Mutating a nanobody against TonB

The target is the energy transducer TonB from Alishewanella.

Target sequence: MEEARAGGEGCATIEYVVTPDYQLHDVVALDASNRFFAREAKAAILKWQWQQLPAGLLTEPVKLQTRFEFCLETVEGRCDPEQLNARTQCRGDDMLPAVGYRVLVRS

Starting nanobody, numbered sequentially along the chain: EVQLVESGGGVVQPGGSLRLSCVASRITAPLIVMAWYRQTPGNQRDWLATIMTLVTPKYADSVKGRFTVSRDNAKNTVYLQMNSLRPEDTALYYCRDVLRDYWGQGTLVTVSS

Modelled complex:
Amino acid sequence: MEEARAGGEGCATIEYVVTPDYQLHDVVALDASNRFFAREAKAAILKWQWQQLPAGLLTEPVKLQTRFEFCLETVEGRCDPEQLNARTQCRGDDMLPAVGYRVLVRS
Amino acid sequence: EVQLVESGGGVVQPGGSLRLSCVASRITAPLIVMAWYRQTPGNQRDWLATIMTLVTPKYADSVKGRFTVSRDNAKNTVYLQMNSLRPEDTALYYCRDVLRDYWGQGTLVTVSS
């Protein structure tokens, strides 16, 4: 199985449209290091509280692109924004780090 | 670990200005949609402004023209520039990550003559 250990590292860039009624459309992975991280990133975006946005904020659909960098802080500074932003596997300037402090289990 | 920390509150005379900051931990705090609220004792939190990626900010009528929300994504920071302050602006000011419903602990602004 290609499933990473809990708290594994990877990335995904998700493109999606938010309409004025705060529904999400056209949710697709533009890049992903593997399918697990694409699924995690999509699930996160879909679980966000879009209905909490104030009425009238959007007058037309907006297309957003969100890059996720899943990183483990096994050494201090490993997951600093500068280090994560420099990675090139997944595209996007609007990076949203997902950092954990999990020690990887060794068999 | 998600953390929002407000700062920049203080005591200012009517007509004065303050700039509040809200720093989000990059670990878990994306700055897609951020908002500012304020609260006086005995009242619910009042919405003031919302800033969203690629969208014109929206303001409550009570602060429109006096307050400006902005952000610096490189620093994971959202700002509230408050001008022409009035005694009724005295409150505890909070920032919020709207999509994930995280709140800071607030920064106190006192406008006194």
């Amino acid at each position: 199985m290609e499933e990473a250990r809990a708290g594994g590292e990877g990335c995904a860039t998700i493109e999606y449209v938010v309409t004025p009624d705060y529904q999400l459309h056209d949710v697709v992975a533009l890049d992903a290091s593997n399918r697990f991280f694409a699924r995690e990133a999509k699930a996160a975006i879909l679980k966000w509280q879009w209905q909490q946005l104030p009425a009238g904020l959007l007058t037309e659909p907006v297309k957003l692109q969100t890059r996720f960098e899943f990183c483990l802080e096994t050494v201090e500074g490993r997951c600093d924004p500068e280090q994560l932003n420099a990675r090139t596997q997944c595209r996007g300037d609007d990076m949203l780090p997902a950092v954990g402090y999990r020690v990887l289990v060794r068999s | 670990e998600v953390q929002l920390v407000e700062s920049g509150g203080g005591v200012v005379q009517p007509g004065g200005s303050l700039r509040l900051s809200c720093v989000a931990s990059r670990i878990t705090a994306p700055l897609i949609v951020m908002a500012w609220y304020r609260q006086t004792p005995g009242n619910q939190r009042d919405w003031l402004a919302t800033i969203m990626t690629l969208v014109t900010p929206k303001y409550a009528d009570s602060v429109k023209g006096r307050f400006t929300v902005s952000r610096d994504n490189a620093k994971n920071t959202v700002y509230l520039q408050m001008n022409s302050l009035r005694p009724e602006d005295t409150a505890l000011y909070y920032c919020r990550d709207v999509l994930r419903d995280y709140w800071g602990q607030g920064t106190l602004v006192t406008v006194s003559s």

All structures and binding outcomes here come from computed predictions of the complex, not from measurements.

Trial 1. Q: What happens with valine in place of Thr53, isoleucine in place of Leu54 and arginine in place of Thr56, all in the binder's CDR2? A: The modelled interface deteriorates, and the starting design remains the incumbent. Position 53 moves from the target's Leu64 to its Leu96, Ile54 adds target Met95, and position 56 stays peripheral. The pose shifts and binder Val55 loses target Leu57, so the added hydrophobic contact may not repay the disturbance.

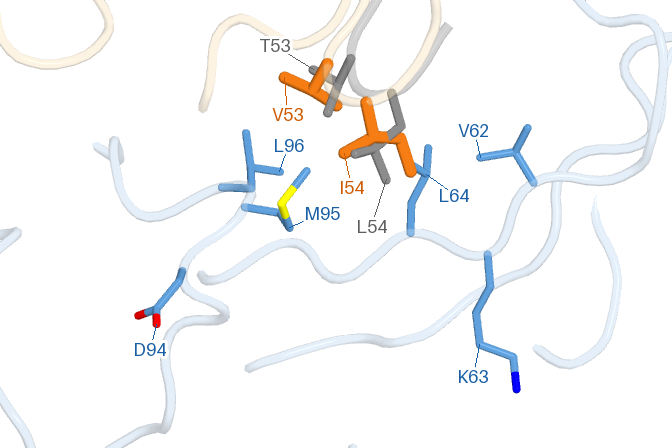
Isoleucine in place of Leu54 and valine in place of Thr53 near target Val62, Leu64 and Leu96, with old side chains gray, new ones orange and target residues blue. These views use one predicted model apiece and draw its polar contacts as dashes; some don't hold up in repeat predictions, and the text doesn't count them.

Trial 2. Q: How does the binder fare with glycine in place of Pro30 (CDR1), alanine in place of Thr50 (CDR2) and asparagine in place of Asp101 (CDR3)? A: It is more likely to bind, by the model, and becomes the incumbent. Neutral Asn101 rests against target Gln49, which aspartate only grazes. Gly30 gives up target Leu96, while Ala50 keeps the target's Leu57 but not its Pro54. A freer CDR1 backbone or the removed charge could outweigh that lost packing.

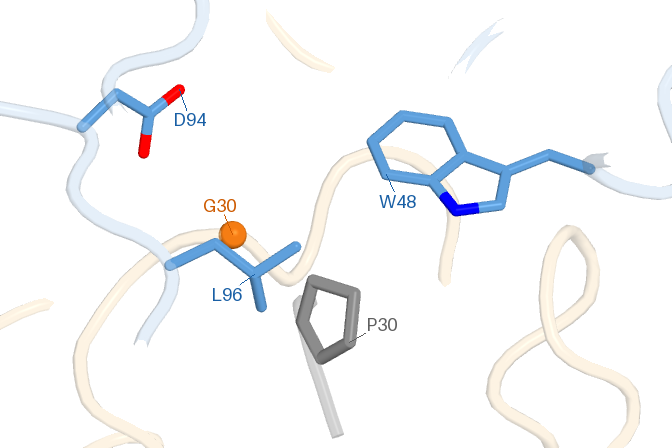
Glycine in place of Pro30, near target Trp48, Asp94 and Leu96.

Trial 3. Q: What about tyrosine in place of Val55 (CDR2) and serine in place of Arg100 (CDR3)? A: The predicted loss is large. Tyr55 hydrogen-bonds to target Thr59 and trades the target's Leu57 for its Val62, while position 100 remains marginal. Binder Thr53 and Leu54 lose target Leu64 and Val62, suggesting that the bulky ring displaces its neighbors.

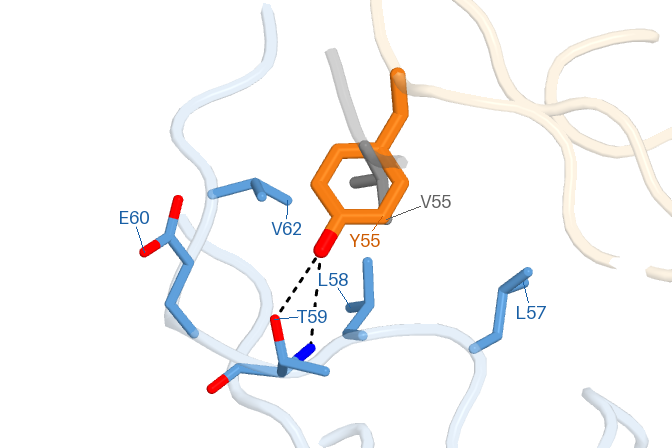
Tyrosine in place of Val55, near target Leu58, Thr59 and Val62.

Trial 4. Q: What follows from methionine in place of Thr53 (CDR2), with glutamine in place of Arg96 and glycine in place of Leu99 (CDR3)? A: These mutations are expected to hurt badly, and the binder cannot be placed reliably. In the incumbent, Leu99 nestles among target Trp48, Trp50 and Leu53, Thr53 meets target Leu64, and Arg96 makes little contact. Stripping away the leucine side chain is a plausible cause, though it is not tested alone.

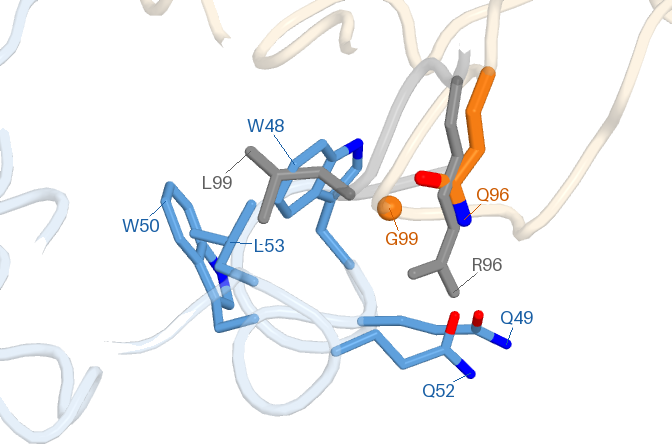
Glycine in place of Leu99 and glutamine in place of Arg96, with target Trp48, Gln49 and Trp50.

Trial 5. Q: What comes of proline in place of Ile32 (CDR1), with threonine in place of Ala50 and glycine in place of Leu54 (CDR2)? A: The set is computed to be strongly unfavorable. Positions 32 and 54 let go of target Trp48 and Val62, and binder Thr53 leaves target Leu64. Thr50 regains target Pro54, apparently too little to offset the hydrophobic packing lost in this combination.

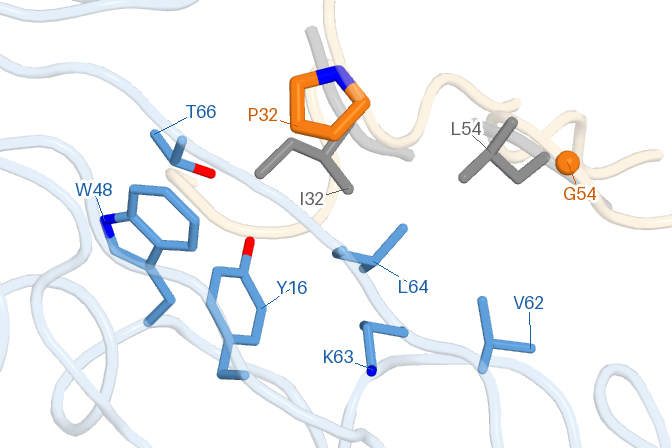
Proline in place of Ile32 and glycine in place of Leu54, with target Trp48, Val62 and Leu64.

Trial 6. Q: How does CDR1 take proline in place of Gly30 and valine in place of Ile32? A: Binding becomes less likely, by the model. Pro30 lies against target Asp94, and the shorter Val32 still reaches target Trp48. These contacts do not explain the loss, though proline may restrict a loop that benefits from glycine's freedom.

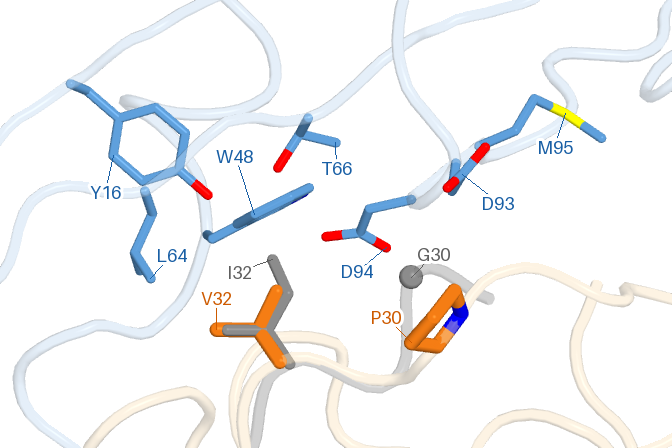
Valine in place of Ile32 and proline in place of Gly30, near target Trp48 and Asp94.

Trial 7. Q: Suppose the binder has isoleucine in place of Val55 and serine in place of Lys58 (CDR2), plus tyrosine in place of Arg100 (CDR3)? A: The modelled interface deteriorates sharply. Tyr100 hydrogen-bonds to target Trp48, and binder Arg26 gains a salt bridge to target Glu73. However, binder positions 52, 55 and 58 largely withdraw from the target's Leu57 and Leu58. Covering that hydrophobic loop seems to matter more than the new polar bonds.

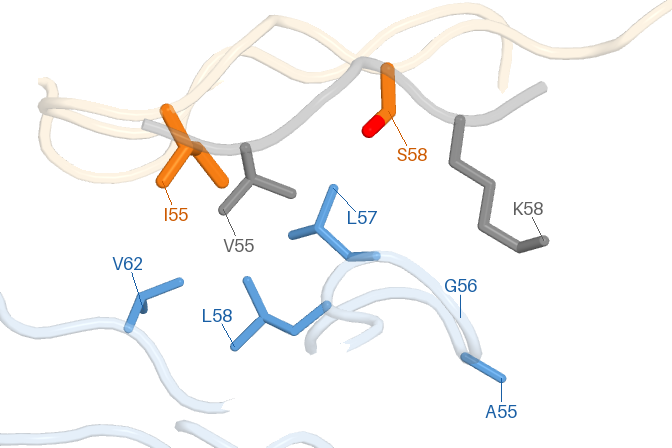
Isoleucine in place of Val55 and serine in place of Lys58, near target Leu57, Leu58 and Val62.

Trial 8. Q: What do asparagine in place of Arg100 and threonine in place of Asn101 do in CDR3? A: They bring a predicted loss. Thr101 preserves the contact with target Gln49, and Asn100, like arginine, skims target Trp48. A positive charge and a faint contact with target Leu96 disappear, but the contacts offer no clear explanation.

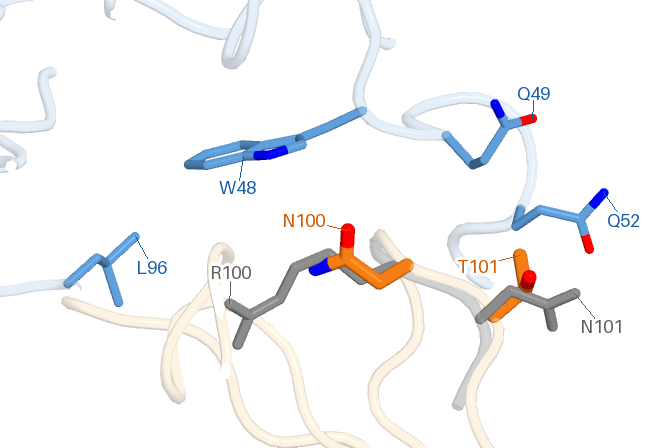
Threonine in place of Asn101 and asparagine in place of Arg100, near target Trp48 and Gln49.

Trial 9. Q: What is the effect of aspartate in place of Val33 (CDR1), proline in place of Thr53 (CDR2) and histidine in place of Arg96 (CDR3)? A: Together they are expected to hurt. Asp33 still meets target Leu53, probably a poor partner for a charge. Pro53 loosens from target Leu64, His96 has no lasting contact, and binder Met52 loses target Leu58. New contacts with the target's Pro54 and Gln49 apparently do not compensate.

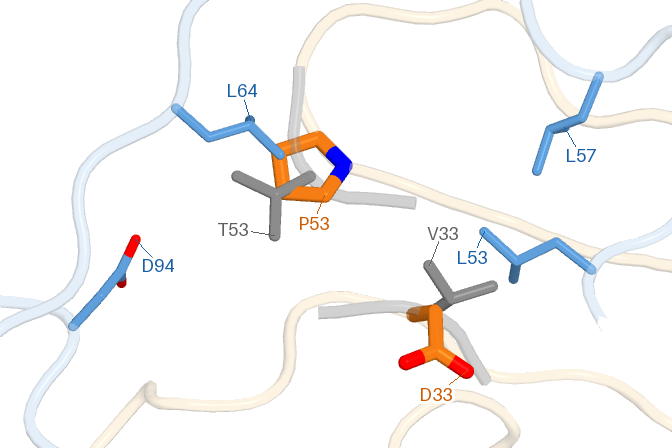
Proline in place of Thr53 and aspartate in place of Val33, near target Leu53 and Leu64.

Trial 10. Q: How about serine in place of Ala29 (CDR1), leucine in place of Met52 (CDR2) and leucine in place of Val98 (CDR3)? A: By the model, this design is far less likely to bind. Met52 lies against target Leu57 and Leu58, whereas Leu52 only brushes the latter, and its CDR2 neighbors lose target Val62 and Leu64. Leu98 drops target Gln52, and position 29 stays marginal. Branched leucine may lack the reach needed at position 52.

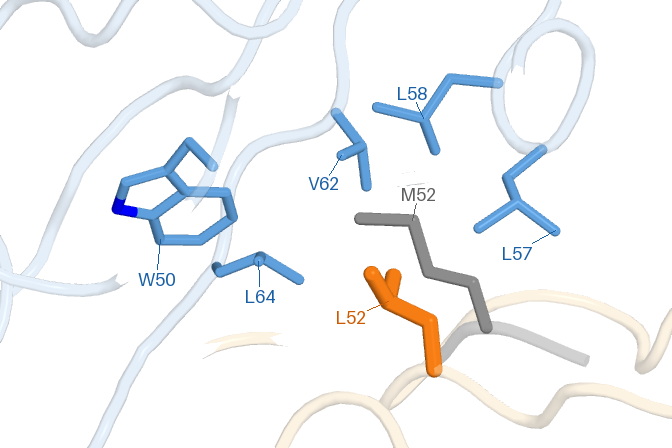
Leucine in place of Met52, near target Leu57, Leu58 and Leu64.

Trial 11. Q: What if CDR2 carries leucine in place of Met52, valine in place of Thr53 and glycine in place of Leu54? A: The combination is computed to be unfavorable, leaving the design from trial 2 as the incumbent. Leu52 holds the target's Leu57 but not its Leu58, Val53 hardly reaches target Leu64, and Gly54 loses target Val62. Thinner coverage of this hydrophobic patch is the likely cost.

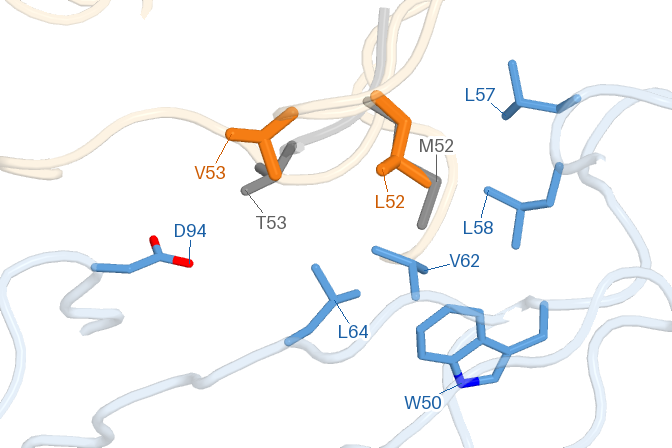
Leucine in place of Met52 and valine in place of Thr53, near target Leu57, Leu58 and Leu64.

Trial 12. Q: What results from proline in place of Ile32 (CDR1), phenylalanine in place of Met52 (CDR2) and isoleucine in place of Val98 (CDR3)? A: The modelled interface improves, and all three mutations carry forward. Phe52 keeps target Leu57 and Leu58 and adds target Trp50 and Leu64, suggesting that its ring fills this nonpolar site more fully. Pro32 meets target Trp48 and Leu64, unlike in trial 5, so its fit seems to depend on context. Ile98 keeps valine's partners. Elsewhere, binder Arg26 forms a salt bridge with target Glu73, while binder Lys58 and Asn101 lose target Gly56 and Gln49.

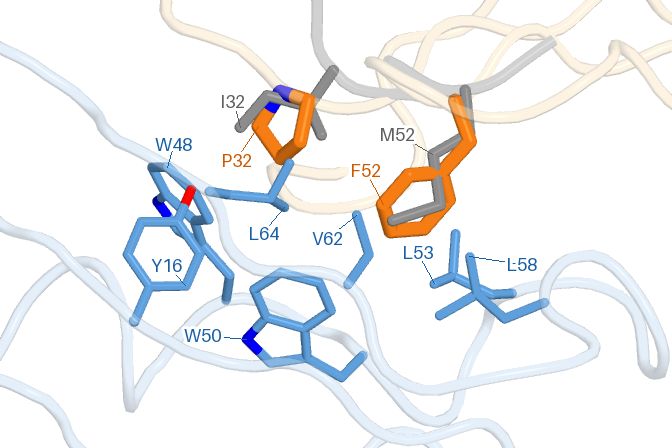
Phenylalanine in place of Met52 and proline in place of Ile32, near target Trp48, Trp50 and Leu64.

Trial 13. Q: What happens with isoleucine in place of Arg26 and valine in place of Pro32 (CDR1), plus tryptophan in place of Leu99 (CDR3)? A: A large predicted loss follows, with no dependable binding geometry. Isoleucine cannot reproduce the salt bridge to target Glu73, and tryptophan may be too big for leucine's place beside target Trp48 and Trp50. Neither effect can be separated from the removal of Pro32.

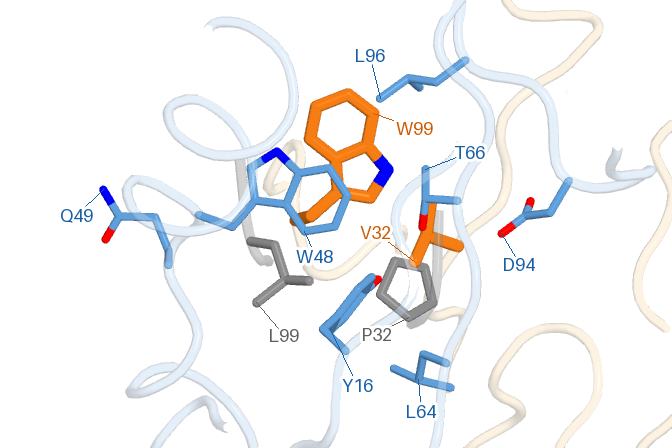
Tryptophan in place of Leu99 and valine in place of Pro32, with target Trp48, Gln49 and Leu64.

Trial 14. Q: How does the binder respond to leucine in place of Thr28 (CDR1) and glycine in place of Leu54 (CDR2)? A: The pair is expected to help, and this design becomes the incumbent. Leu28 gives up threonine's packing and its hydrogen bond to the backbone of target Met95, and Gly54 loses target Val62. Yet binder Ile27 now meets target Pro81 and Met95, and binder Ala29 bonds to that methionine backbone to backbone. The gain may come from CDR1 settling differently, since Gly54 also appears in two losing trials.

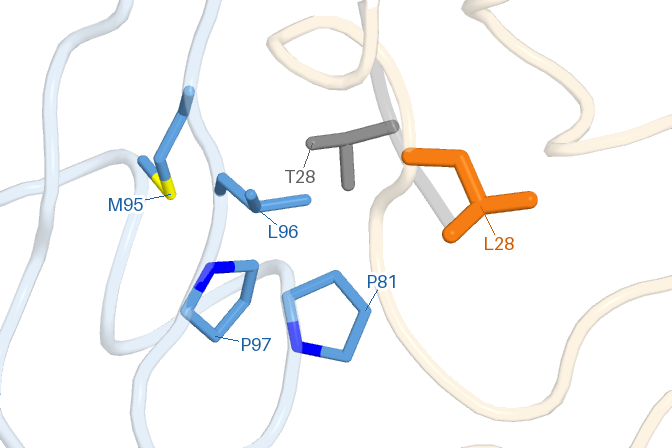
Leucine in place of Thr28, near target Pro81, Met95 and Pro97.

Trial 15. Q: What about phenylalanine in place of Leu28, leucine in place of Gly30 and methionine in place of Leu31, all in CDR1? A: They are computed to be unfavorable. Met31 gains packing against target Trp48 and Leu96, but Phe28 finds no stable partner and binder Arg26 loses its salt bridge. Gly30's backbone hydrogen bonds to target Thr66 and Met95 vanish, perhaps because a side chain prevents so close an approach.

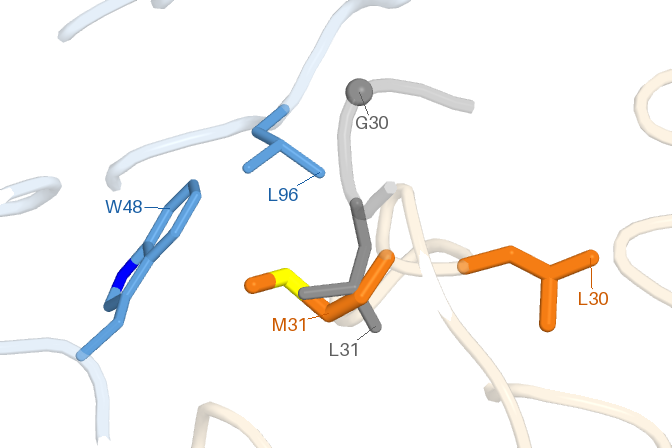
Leucine in place of Gly30 and methionine in place of Leu31 near target Trp48 and Leu96, with the old binder overlaid on the new pose.

Trial 16. Q: What comes of isoleucine in place of both Phe52 (CDR2) and Arg100 (CDR3)? A: The modelled interface deteriorates greatly. Ile52 retains the target's Leu57 and Leu58 but misses its Trp50, Val62 and Leu64. Ile100 keeps only target Trp48, and CDR1 loses Arg26's salt bridge and Ala29's backbone bond. Hydrophobicity without reach appears insufficient.

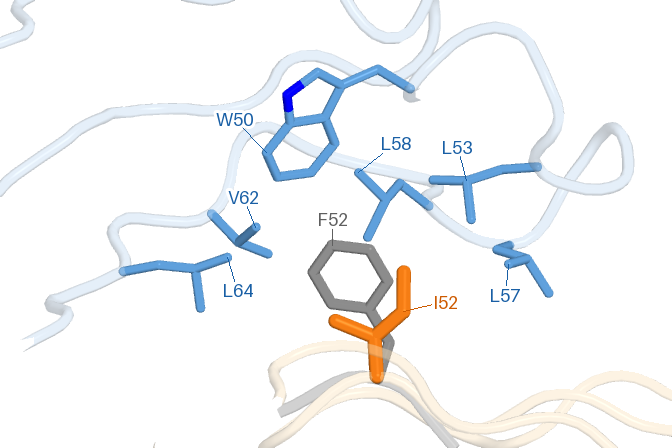
Isoleucine in place of Phe52, with target Trp50, Leu57, Leu58 and Leu64.

Trial 17. Q: And phenylalanine in place of Leu31 (CDR1), asparagine in place of Phe52 (CDR2) and glutamine in place of Arg100 (CDR3)? A: Binding is much less likely, by the model. Small, polar Asn52 disengages from the hydrophobic patch, Gln100 only grazes arginine's partners, and binder Arg26 and Ile27 lose contacts. Phe31 reaches target Trp50 and Leu64, but a ring supplied from CDR1 does not seem to replace the one in CDR2.

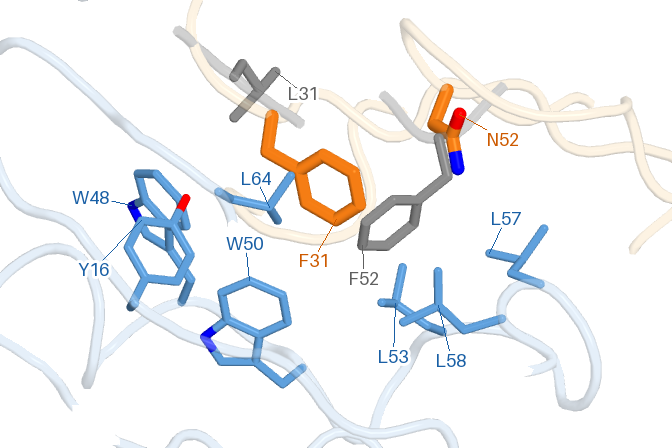
Asparagine in place of Phe52 and phenylalanine in place of Leu31, with target Trp50, Leu57 and Leu64.

Trial 18. Q: What follows from phenylalanine in place of Gly30 and threonine in place of Pro32 (CDR1), with valine in place of Ile98 (CDR3)? A: The predicted loss is severe, and the incumbent stands. Phe30 forfeits glycine's backbone hydrogen bonds, Thr32 leaves target Trp48, and binder Arg26 and Ile27 shed packing. Val98 keeps target Gln52 and Leu53, which points to disruption of CDR1 as the likelier cause.

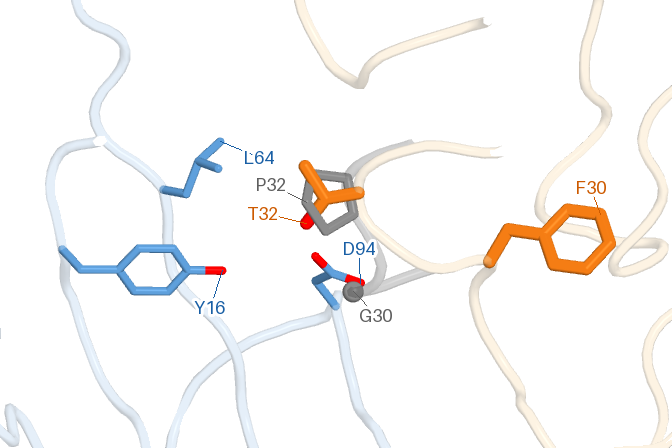
Phenylalanine in place of Gly30 and threonine in place of Pro32 near target Leu64 and Asp94, with the old binder overlaid on the new pose.

The best design is the one from trial 14, with a confidently predicted interface that is computed to be far more favorable than the starting one. It carries Leu28, Gly30, Pro32, Ala50, Phe52, Gly54, Ile98 and Asn101.

Final sequence: EVQLVESGGGVVQPGGSLRLSCVASRILAGLPVMAWYRQTPGNQRDWLAAIFTGVTPKYADSVKGRFTVSRDNAKNTVYLQMNSLRPEDTALYYCRDILRNYWGQGTLVTVSS

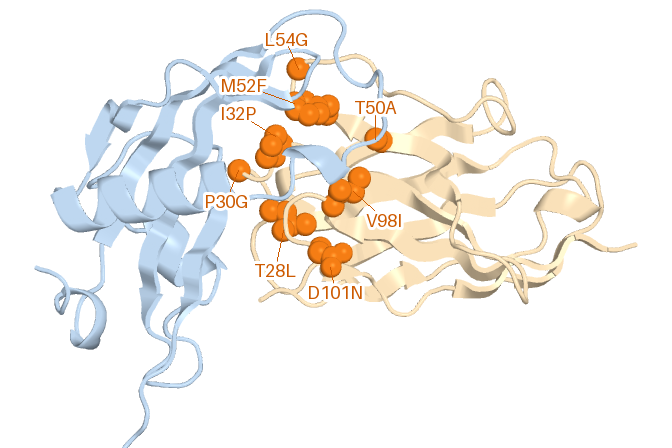
The whole final complex, with the target pale blue, the binder pale orange and side chains that differ from the start as orange spheres.

The predictions favor a binder that covers TonB's hydrophobic surface and pairs with its loop backbones, although the mutations come in groups and each position's role is inferred. At binder position 52 they favor an aromatic ring spanning target Trp50, Leu57, Leu58, Val62 and Leu64. In CDR3 they favor Leu99, which sits among target Trp48, Trp50 and Leu53 and bonds to the backbone of target Gln49, flanked by a branched hydrophobic residue at 98 and the long Arg100. In CDR1 they favor Arg26 opposite target Glu73, nonpolar Ile27 against target Pro81, Met95 and Pro97, and compact Pro32 against target Trp48 and Leu64. Glycine suits binder position 30, where it joins Ala29 in backbone bonding to target Met95.

The predictions disfavor combinations that put bulk at binder position 30, a charge at 33, a smaller or polar residue at 52, a larger one at 55, or glycine or tryptophan at 99. Every trial replacing the binder's Thr53 or Arg100 is also a predicted loss, and new hydrogen bonds are not expected to repay pulling CDR2 off the target's hydrophobic patch.